# Editing a nanobody against a RelE/ParE family toxin

The target is a type II toxin-antitoxin system RelE/ParE family toxin from Flavobacteriaceae.

Target sequence: MKYIVEWTLLADASFEDELDFILLKWNNQEVLKFIDLVDQTITTLATGTIQGKVSKKSKIRSFLISKQTTLFFSVDEQNKQIYILLFWNNKSNPKTLKRLLERFE

Starting nanobody, numbered sequentially: QVQLVESGGGLVQAGGSLRLSCAASESLSSSYIVGWFRQAPGPEREFVATIRWSNGTTYYRNSVKGRFTISRDNAKNTVYLQMNNMKPEDTAVYYCAALDLRRLRSGLGGLYWGQGTQVTVSS

Structure prediction before any mutation:
């Protein structure tokens, strides 16, 4: 793999919240599909295949995992590390997104 | 790698009960979510129940709530599915699945499946 992938505590918590939400609210095909998409996304990021969208204000990048969920991450090219920052539910309040991401700026 | 072996499947009359077991080949850590899926004729496996290994939190498919109970025995690395008041629509191959969140976070996959056990509910 080209990059070492690290998850923040917020990424861990937000991923588990998304998984719990799917288990509570959605049919069972959605849980397996979501797990597969996350696995593919993390693998693809680790190989350097996907670059994501770059914010002009920060080094935080984003990648749309599904209609429901956007991944936010950052890349340290010198150390070949990717930091998974947040799994975001796309229907949530965008002001909350800004507050959550400010801690990584 | 974790191997999962299901047992306890078979034929049961409608209204009857059956208990499935899923034994894991090694100790399951707090990073695991373990559960049951089933496949009737058709292309997709449907969720039945899960249990989070760290704290025992459970989730159920709506159609089985109140009839099915998932539980665990940490010392035996085993997950159970108690199925009561069974109906013909419960007929399926039941698969045990384990998701290792630590491996998933590392992009190494993390979803393991058993071979399945047939459950048939007769009228």
């Amino acid at each position: 793999m080209k990059y070492i992938v690290e998850w923040t505590l917020l990424a861990d918590a937000s991923f588990e919240d998304e998984l719990d939400f799917i288990l509570l609210k959605w049919n069972n095909q959605e849980v397996l599909k979501f797990i597969d998409l996350v696995d593919q996304t993390i693998t693809t990021l680790a190989t350097g295949t996907i670059q994501g969208k770059v914010s002009k204000k920060s080094k935080i990048r984003s990648f749309l995992i599904s209609k429901q969920t956007t991944l936010f991450f950052s890349v340290d090219e010198q150390n070949k590390q990717i930091y998974i920052l947040l799994f975001w539910n796309n229907k949530s309040n965008p002001k909350t997104l800004k507050r959550l991401l400010e801690r990584f700026e | 790698q974790v191997q999962l072996v299901e047992s306890g499947g078979g034929l049961v009359q409608a209204g009857g009960s059956l208990r499935l077991s899923c034994a894991a080949s090694e100790s399951l850590s707090s990073s695991y979510i373990v559960g049951w899926f089933r496949q009737a004729p058709g292309p997709e496996r449907e969720f039945v129940a899960t249990i989070r290994w760290s704290n025992g939190t459970t989730y159920y498919r709506n159609s089985v709530k109140g009839r099915f109970t998932i539980s665990r025995d940490n010392a035996k690395n085993t997950v159970y599915l108690q199925m009561n008041n069974m109906k013909p629509e419960d007929t399926a191959v039941y698969y045990c699945a384990a998701l290792d969140l630590r491996r998933l976070r590392s992009g190494l996959g993390g979803l393991y499946w058993g071979q399945g056990t047939q459950v048939t509910v007769s009228s």

All structures and binding effects described here are computed predictions rather than measurements.

## Mutant 1: I33F/R52L

Editing the starting nanobody with I33F/R52L gives a better predicted binder. In CDR1, Ile33 only grazes the target's Leu19, whereas the larger Phe33 rests against the target's Val31. In CDR2, Leu52 trades arginine's salt bridges with the target's Glu16 and Asp20 for nonpolar contact with its Leu23.

The nanobody also repositions: its Tyr32 now meets the toxin's Leu19 and hydrogen-bonds to Asp20, while its Tyr59 stops bonding to that aspartate. A closer hydrophobic fit may outweigh the lost charge pairing, though this mutant cannot separate the two edits. It becomes the template, the design on which further edits are made.

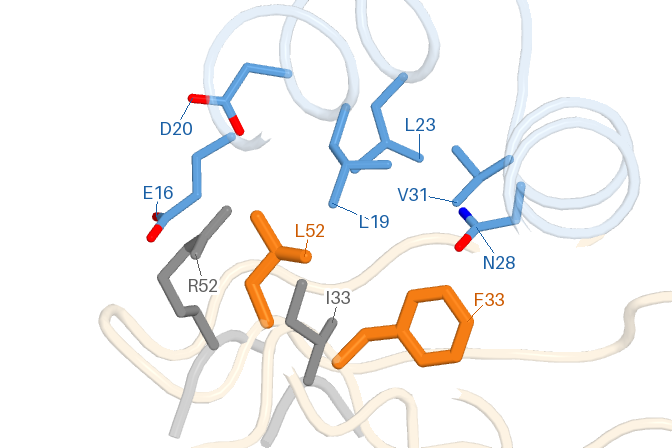
I33F/R52L near the target's Glu16, Leu19, Asp20, Leu23 and Val31, with old side chains in gray, new ones in orange and target residues in blue. Here and below, any dashes link polar atoms that lie close in one sampled model; only those that persist from model to model count as bonds in the text.

## Mutant 2: G110S

G110S, in CDR3, is a predicted loss. Ser110 keeps glycine's backbone hydrogen bond to the target's Asp39 and adds another through its hydroxyl. Nearby, the binder's Leu111 takes over from Leu104 against the target's Ile35. The extra bond is evidently not enough, perhaps because the loop needs glycine's conformational freedom. Gly110 stays.

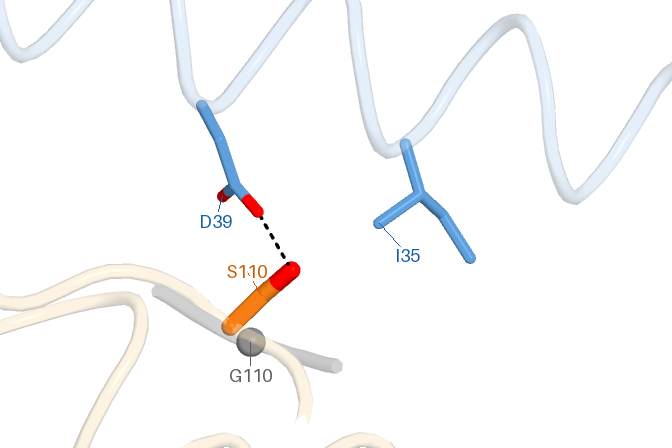
G110S beside the target's Ile35 and Asp39.

## Mutant 3: T57A

With T57A, predicted affinity rises. Neither threonine nor alanine at this CDR2 position makes lasting contact with the toxin, so the effect is presumably indirect. The binder's Tyr32, Phe33 and Phe37 gain contacts with the target's Glu16, Ile35 and Val31, respectively. Meanwhile, the binder's Thr50 leaves the target's Asn28, and Tyr32 loses its bond to the backbone of the target's Asp20. Why a smaller side chain brings this about is unclear. Ala57 joins the template.

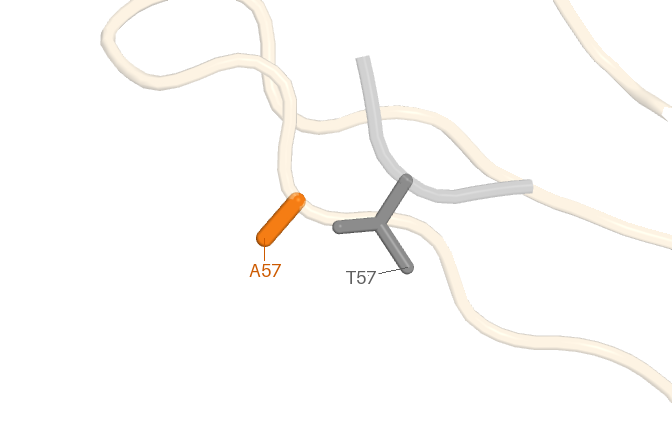
T57A, with no target residue close enough to be drawn.

## Mutant 4: L101R

L101R is predicted to be beneficial. In CDR3, Leu101 lies against the target's Phe15, but Arg101 forms salt bridges with the target's Asp12 and Glu16. These acids sit one helical turn apart, where a long, positively charged side chain can reach both.

The binder's Tyr32 also gives up its hydrogen bond to the target's Asp20, bonding instead to Asp12 and touching Phe15. The design thus appears to gain charge pairing while keeping that aromatic ring covered. Arg101 is carried forward.

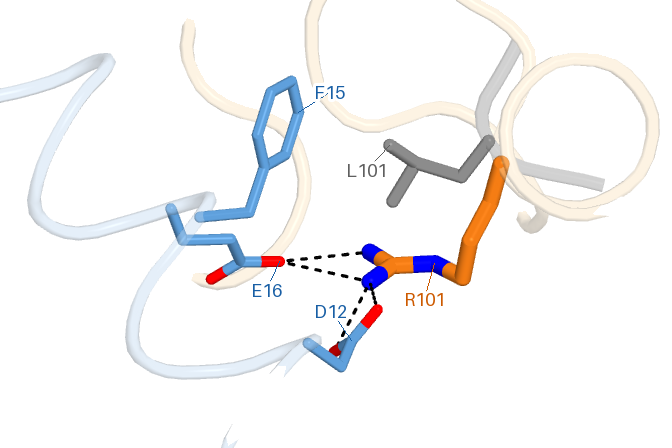
L101R with the target's Asp12, Phe15 and Glu16.

## Mutant 5: L52I/S54H

The CDR2 pair L52I/S54H makes a poorer predicted binder. Like leucine, Ile52 only brushes the target's Leu23, and it also skims Asp20. His54 preserves serine's hydrogen bond to the target's Glu16 and leans against that residue. Elsewhere, the binder's Thr50 gains the target's Leu23, but its Tyr32 loses Leu19. That lost hydrophobic contact might matter, although neither edit can be blamed alone. Both are dropped.

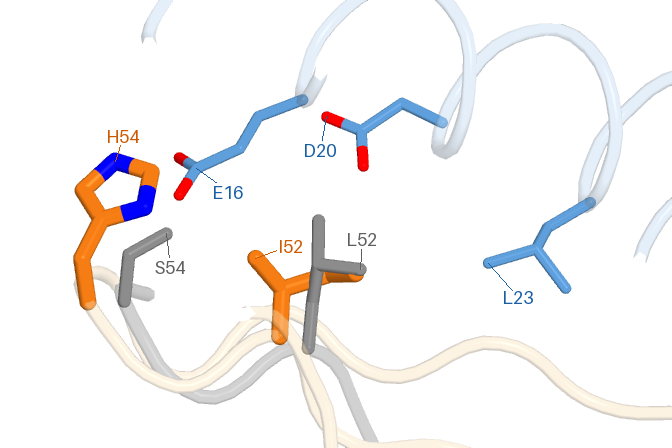
L52I/S54H near the target's Glu16, Asp20 and Leu23.

## Mutant 6: Y59L

Predicted affinity falls with Y59L. In the template, this CDR2 tyrosine hydrogen-bonds to the target's Asp20 and lies across Asp20, Leu23 and Leu24. Leu59 keeps only the contacts with the leucines. The binder's Tyr32 and Ser54 also lose their hydrogen bonds to the target's Asp12 and Glu16, respectively. Tyrosine seems well suited to this border between acidic and greasy surface, offering a hydroxyl to one and a ring to the other. It stays.

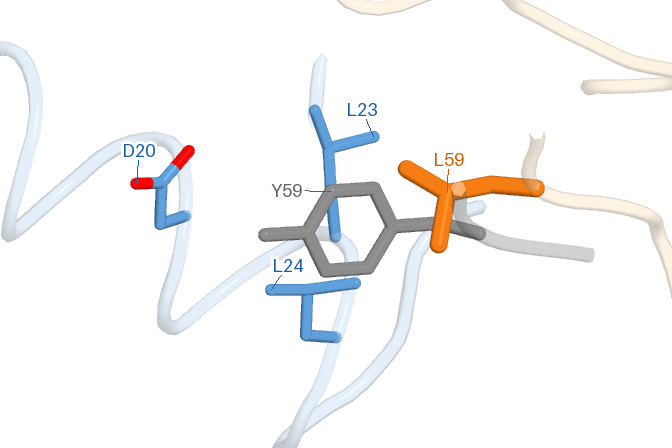
Y59L against the target's Asp20, Leu23 and Leu24.

## Mutant 7: G107W

G107W brings a large predicted loss. In the template, Gly107 of CDR3 comes close enough to the target's Thr43 to form a backbone hydrogen bond. The mutant cannot be placed reliably on the toxin, so its contacts are unknown. Plausibly, a bulky indole does not fit here, or the loop needs a bend that glycine allows. The template is unchanged.

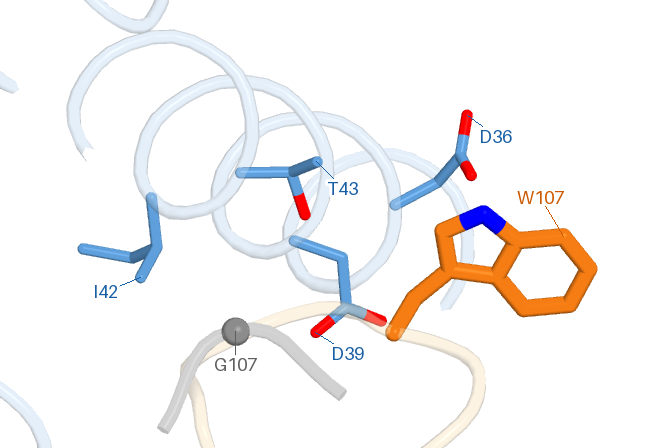
G107W laid onto the template's pose, near the target's Asp36, Asp39, Ile42 and Thr43.

## Mutant 8: R101L/G110S

For R101L/G110S, the predicted effect is strongly negative. Leu101 touches the target's Phe15 and Glu16 but cannot replace arginine's salt bridges. The binder's Tyr32 leaves the target's Asp12 and Phe15 and returns to Asp20. Ser110 bonds to the target's Asp39 through its side chain, but the backbone bond is gone. Each incoming residue was the less favorable choice in an earlier single comparison, so both probably contribute. Neither is kept.

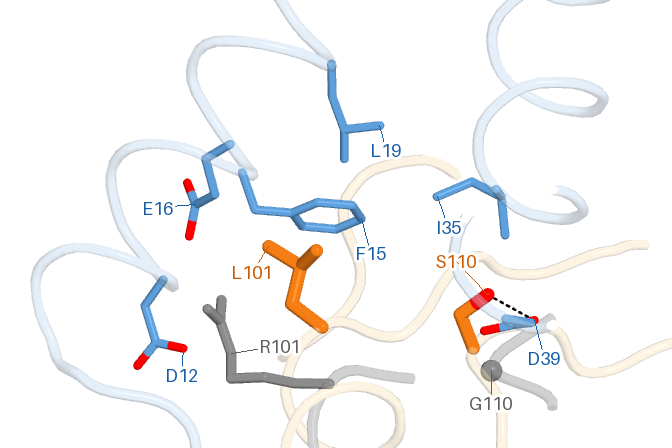
R101L/G110S with the target's Asp12, Phe15, Glu16, Ile35 and Asp39.

## Mutant 9: Y32F

Y32F is predicted to be neutral. Removing the hydroxyl from this CDR1 residue removes its hydrogen bond to the target's Asp12. The ring still lies against the target's Asp12, Phe15 and Glu16, and exchanges Leu19 for Trp7, while the binder's Thr50 gains the target's Leu23. This suggests that the hydroxyl is dispensable, or that the new contacts make up for it. The template retains Tyr32.

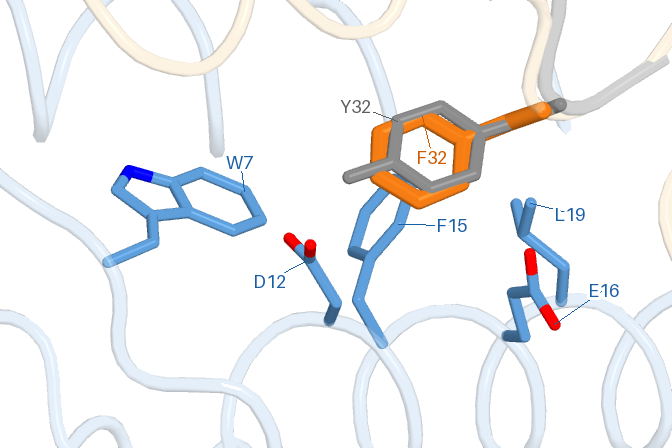
Y32F among the target's Trp7, Asp12, Phe15, Glu16 and Leu19.

## Mutant 10: F33A/S54N

F33A/S54N yields a much poorer predicted binder. In the template, Phe33 spans the target's Leu19 and Ile35, and Ser54 hydrogen-bonds to its Glu16. No trustworthy arrangement emerges for the mutant complex. Alanine could leave a hydrophobic gap and asparagine could upset the polar contact, but their shares cannot be separated. Both edits are discarded.

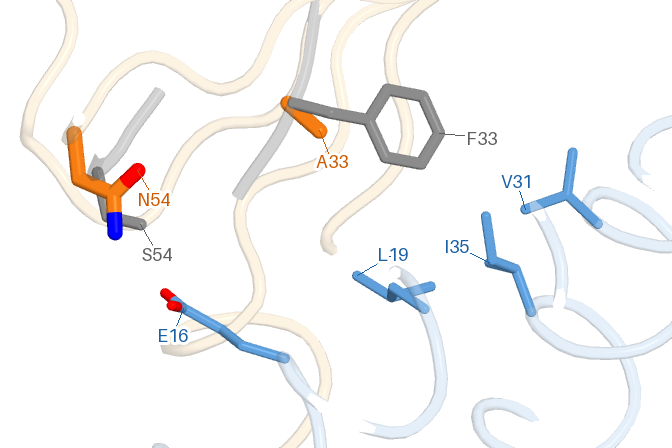
F33A/S54N laid onto the template's pose, near the target's Glu16, Leu19, Val31 and Ile35.

## Mutant 11: L108D/G110S

Predicted affinity falls sharply with L108D/G110S, both in CDR3. In the template, Leu108 has no consistent partner on the toxin, while the Gly110 backbone bonds to the target's Asp39. How the mutant would sit is uncertain. Ser110 was already unfavorable alone, and Asp108 might add repulsion from the acidic target surface or unsettle the loop. The template stands.

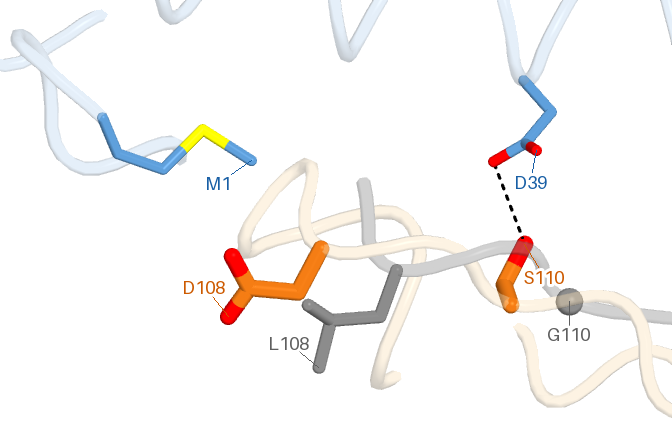
L108D/G110S with the target's Met1 and Asp39.

## Mutant 12: L52R

Restoring the starting residue with L52R is predicted to be deleterious. Arg52 replaces leucine's light contact with the target's Leu23 by salt bridges to its Glu16 and Asp20. However, the binder's Tyr32 loses some contact with the target's Asp12, and framework residues Arg45 and Phe47 lose their backbone hydrogen bonds to the target's Gln29. The salt bridges seem to come at the expense of fit elsewhere, so Leu52 stays.

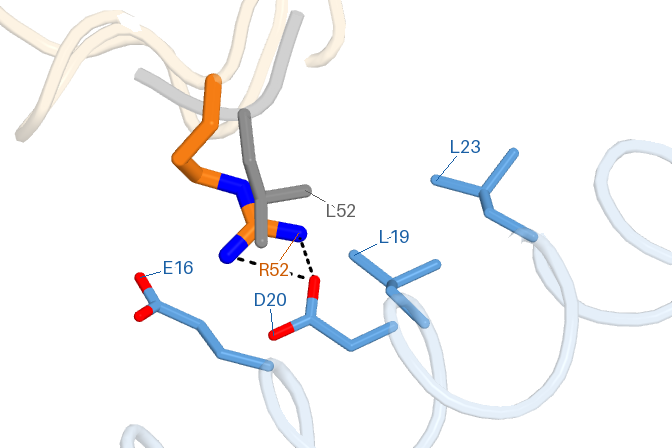
L52R near the target's Glu16, Leu19, Asp20 and Leu23.

## Mutant 13: T50W

The predicted effect of T50W is negative. Thr50, in CDR2, hardly reaches the target's Leu23, whereas Trp50 presses against both Leu23 and Val31. Yet the binder's Tyr32, Phe33 and Phe37 lose packing with the target's Asp12, Leu19 and Val31, respectively. Although the indole suits this hydrophobic patch chemically, it may crowd out existing contacts. Thr50 is retained.

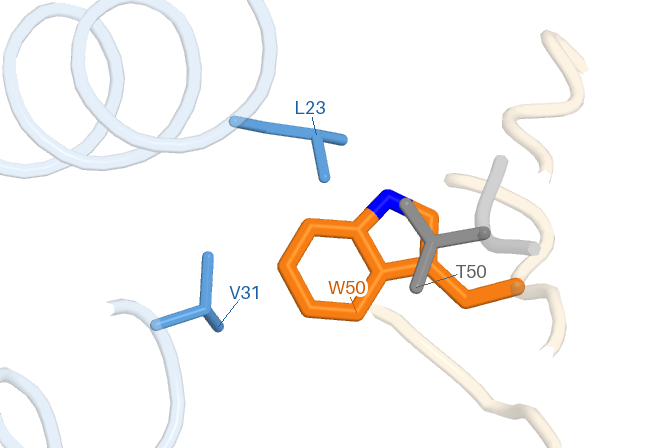
T50W against the target's Leu23 and Val31.

## Mutant 14: L52F/L104M

L52F/L104M leaves predicted affinity about the same. Phe52 reaches further than leucine, meeting the target's Glu16, Leu19 and Leu23. In CDR3, Met104 keeps leucine's contacts with the target's Trp7, Phe15 and Val38 and adds Asp39. The binder's Leu99 also gains the target's Leu19. Both sites may tolerate other hydrophobic residues, or the two effects may cancel. The template keeps both leucines.

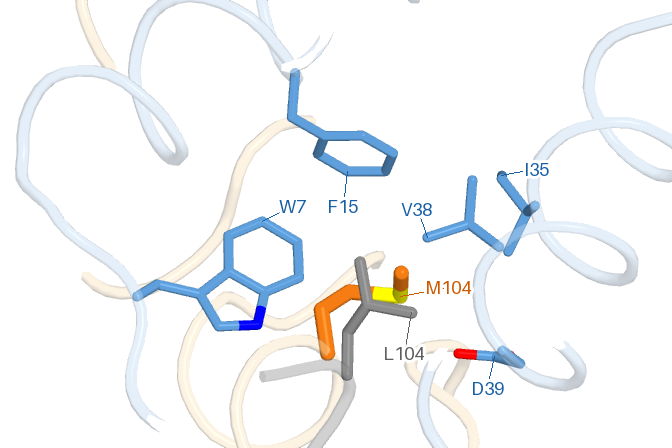
L104M among the target's Trp7, Phe15, Ile35, Val38 and Asp39.

## Mutant 15: Y59N/L104M

Y59N/L104M comes out as a predicted loss. The short Asn59 touches only the target's Leu23, giving up Asp20 and Leu24. Met104 keeps the target's Phe15 and Val38 but exchanges Trp7 for Ile35. The binder's Thr50, Leu52 and Leu99 gain contacts, while its Tyr60 and Gly110 lose backbone hydrogen bonds to the target's Asn28 and Asp39, respectively. Mutants 6 and 14 make the missing tyrosine the likelier cause, without proving it. Neither edit is adopted.

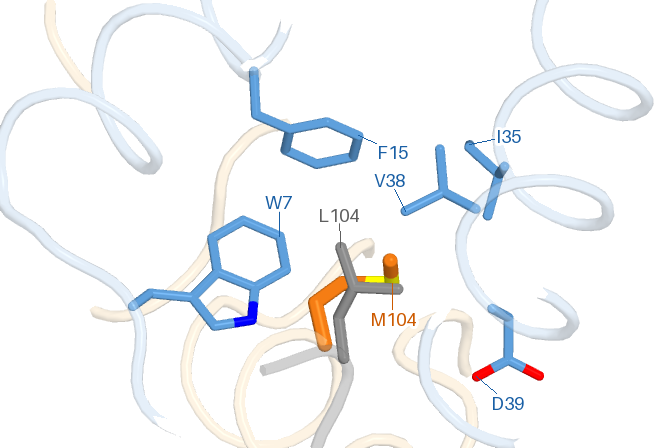
L104M with the target's Trp7, Phe15, Ile35, Val38 and Asp39.

## Mutant 16: F33W

F33W lowers predicted affinity. Phe33 touches both Leu19 and Ile35 of the target, but Trp33 holds only Ile35. The larger ring system apparently cannot take up the same position between them, suggesting that shape matters as well as hydrophobicity. Phe33 remains.

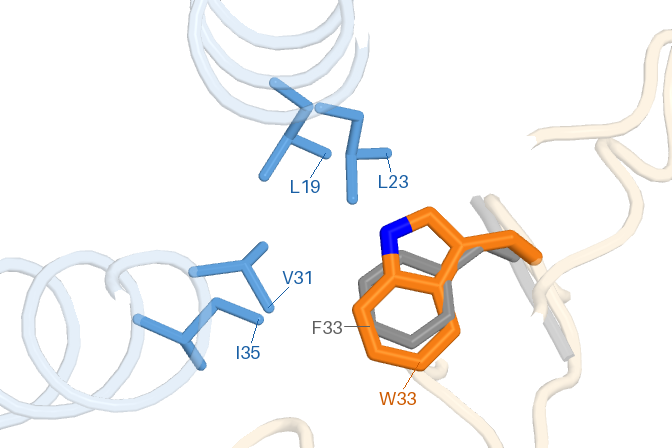
F33W near the target's Leu19, Leu23, Val31 and Ile35.

## Mutant 17: R101V

R101V is a poorer predicted binder. Short and uncharged, Val101 loses the salt bridges to the target's Asp12 and Glu16 and finds no regular partner instead. The binder's Tyr32 also loses the target's Asp12, and its Phe33 loses Leu19. As with leucine, a nonpolar residue seems a weaker match for this acidic patch. Arg101 stays.

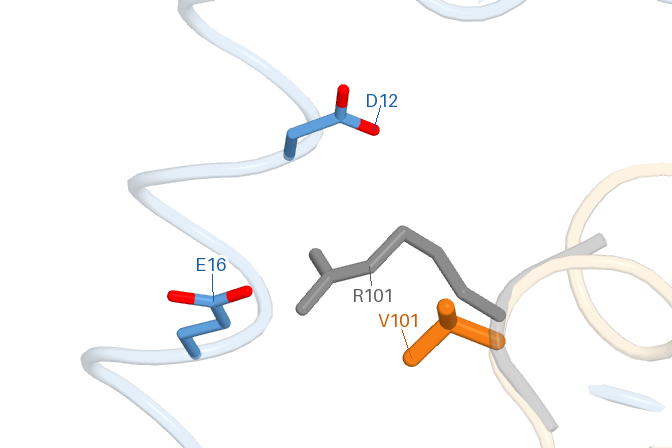
R101V near the target's Asp12 and Glu16.

## The final design

The best design is mutant 4, carrying I33F/R52L/T57A/L101R. It is a far better predicted binder than the starting nanobody, and its interface is modelled with confidence.

Final sequence: QVQLVESGGGLVQAGGSLRLSCAASESLSSSYFVGWFRQAPGPEREFVATILWSNGATYYRNSVKGRFTISRDNAKNTVYLQMNNMKPEDTAVYYCAALDRRRLRSGLGGLYWGQGTQVTVSS

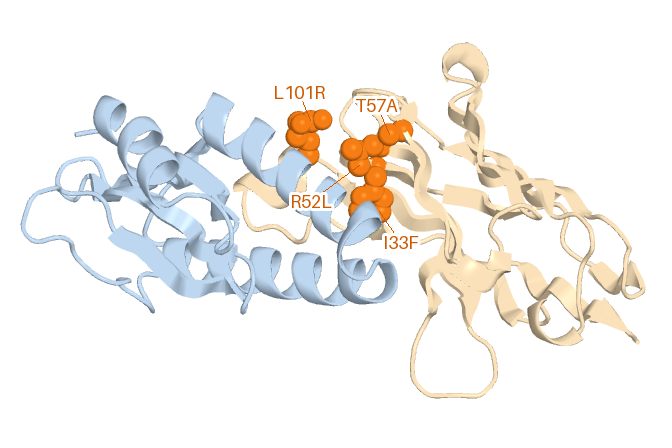
The final complex, with the target in pale blue, the binder in pale orange and the side chains that differ from the start as orange spheres.

## What this target wants

The predictions favor a binder that covers the hydrophobic surface of the toxin's helices and pairs with the acids beside it. On the binder, that means arginine at 101 for the target's Asp12 and Glu16, tyrosine or phenylalanine at 32 over the target's Phe15, and phenylalanine at 33 between the target's Leu19 and Ile35. Tyrosine at 59 serves the target's Asp20, Leu23 and Leu24 together. Leucine suits binder positions 52 and 104, with phenylalanine and methionine tolerated as a pair, and alanine is preferred to threonine at 57.

Other contacts are modelled but were never tested by editing. The binder's Leu99 and Leu111 cover the target's Ile35, and its Arg105 meets the target's Trp7. Framework residues Phe37, Phe47 and Trp113 lie against the target's Leu23, Val31 and Leu32, while the binder's Arg45, Phe47, Tyr60 and Arg61 supply hydrogen bonds around the target's Asn28 and Gln29.

The predictions also favor keeping the binder's Gly107 and Gly110, whose backbones bond to the target's Thr43 and Asp39. They weigh against tryptophan at binder positions 33, 50 and 107, serine at 110, arginine at 52, leucine or valine at 101, and replacing Tyr59. On this target, a new contact appears worthwhile only when the rest of the interface can accommodate it.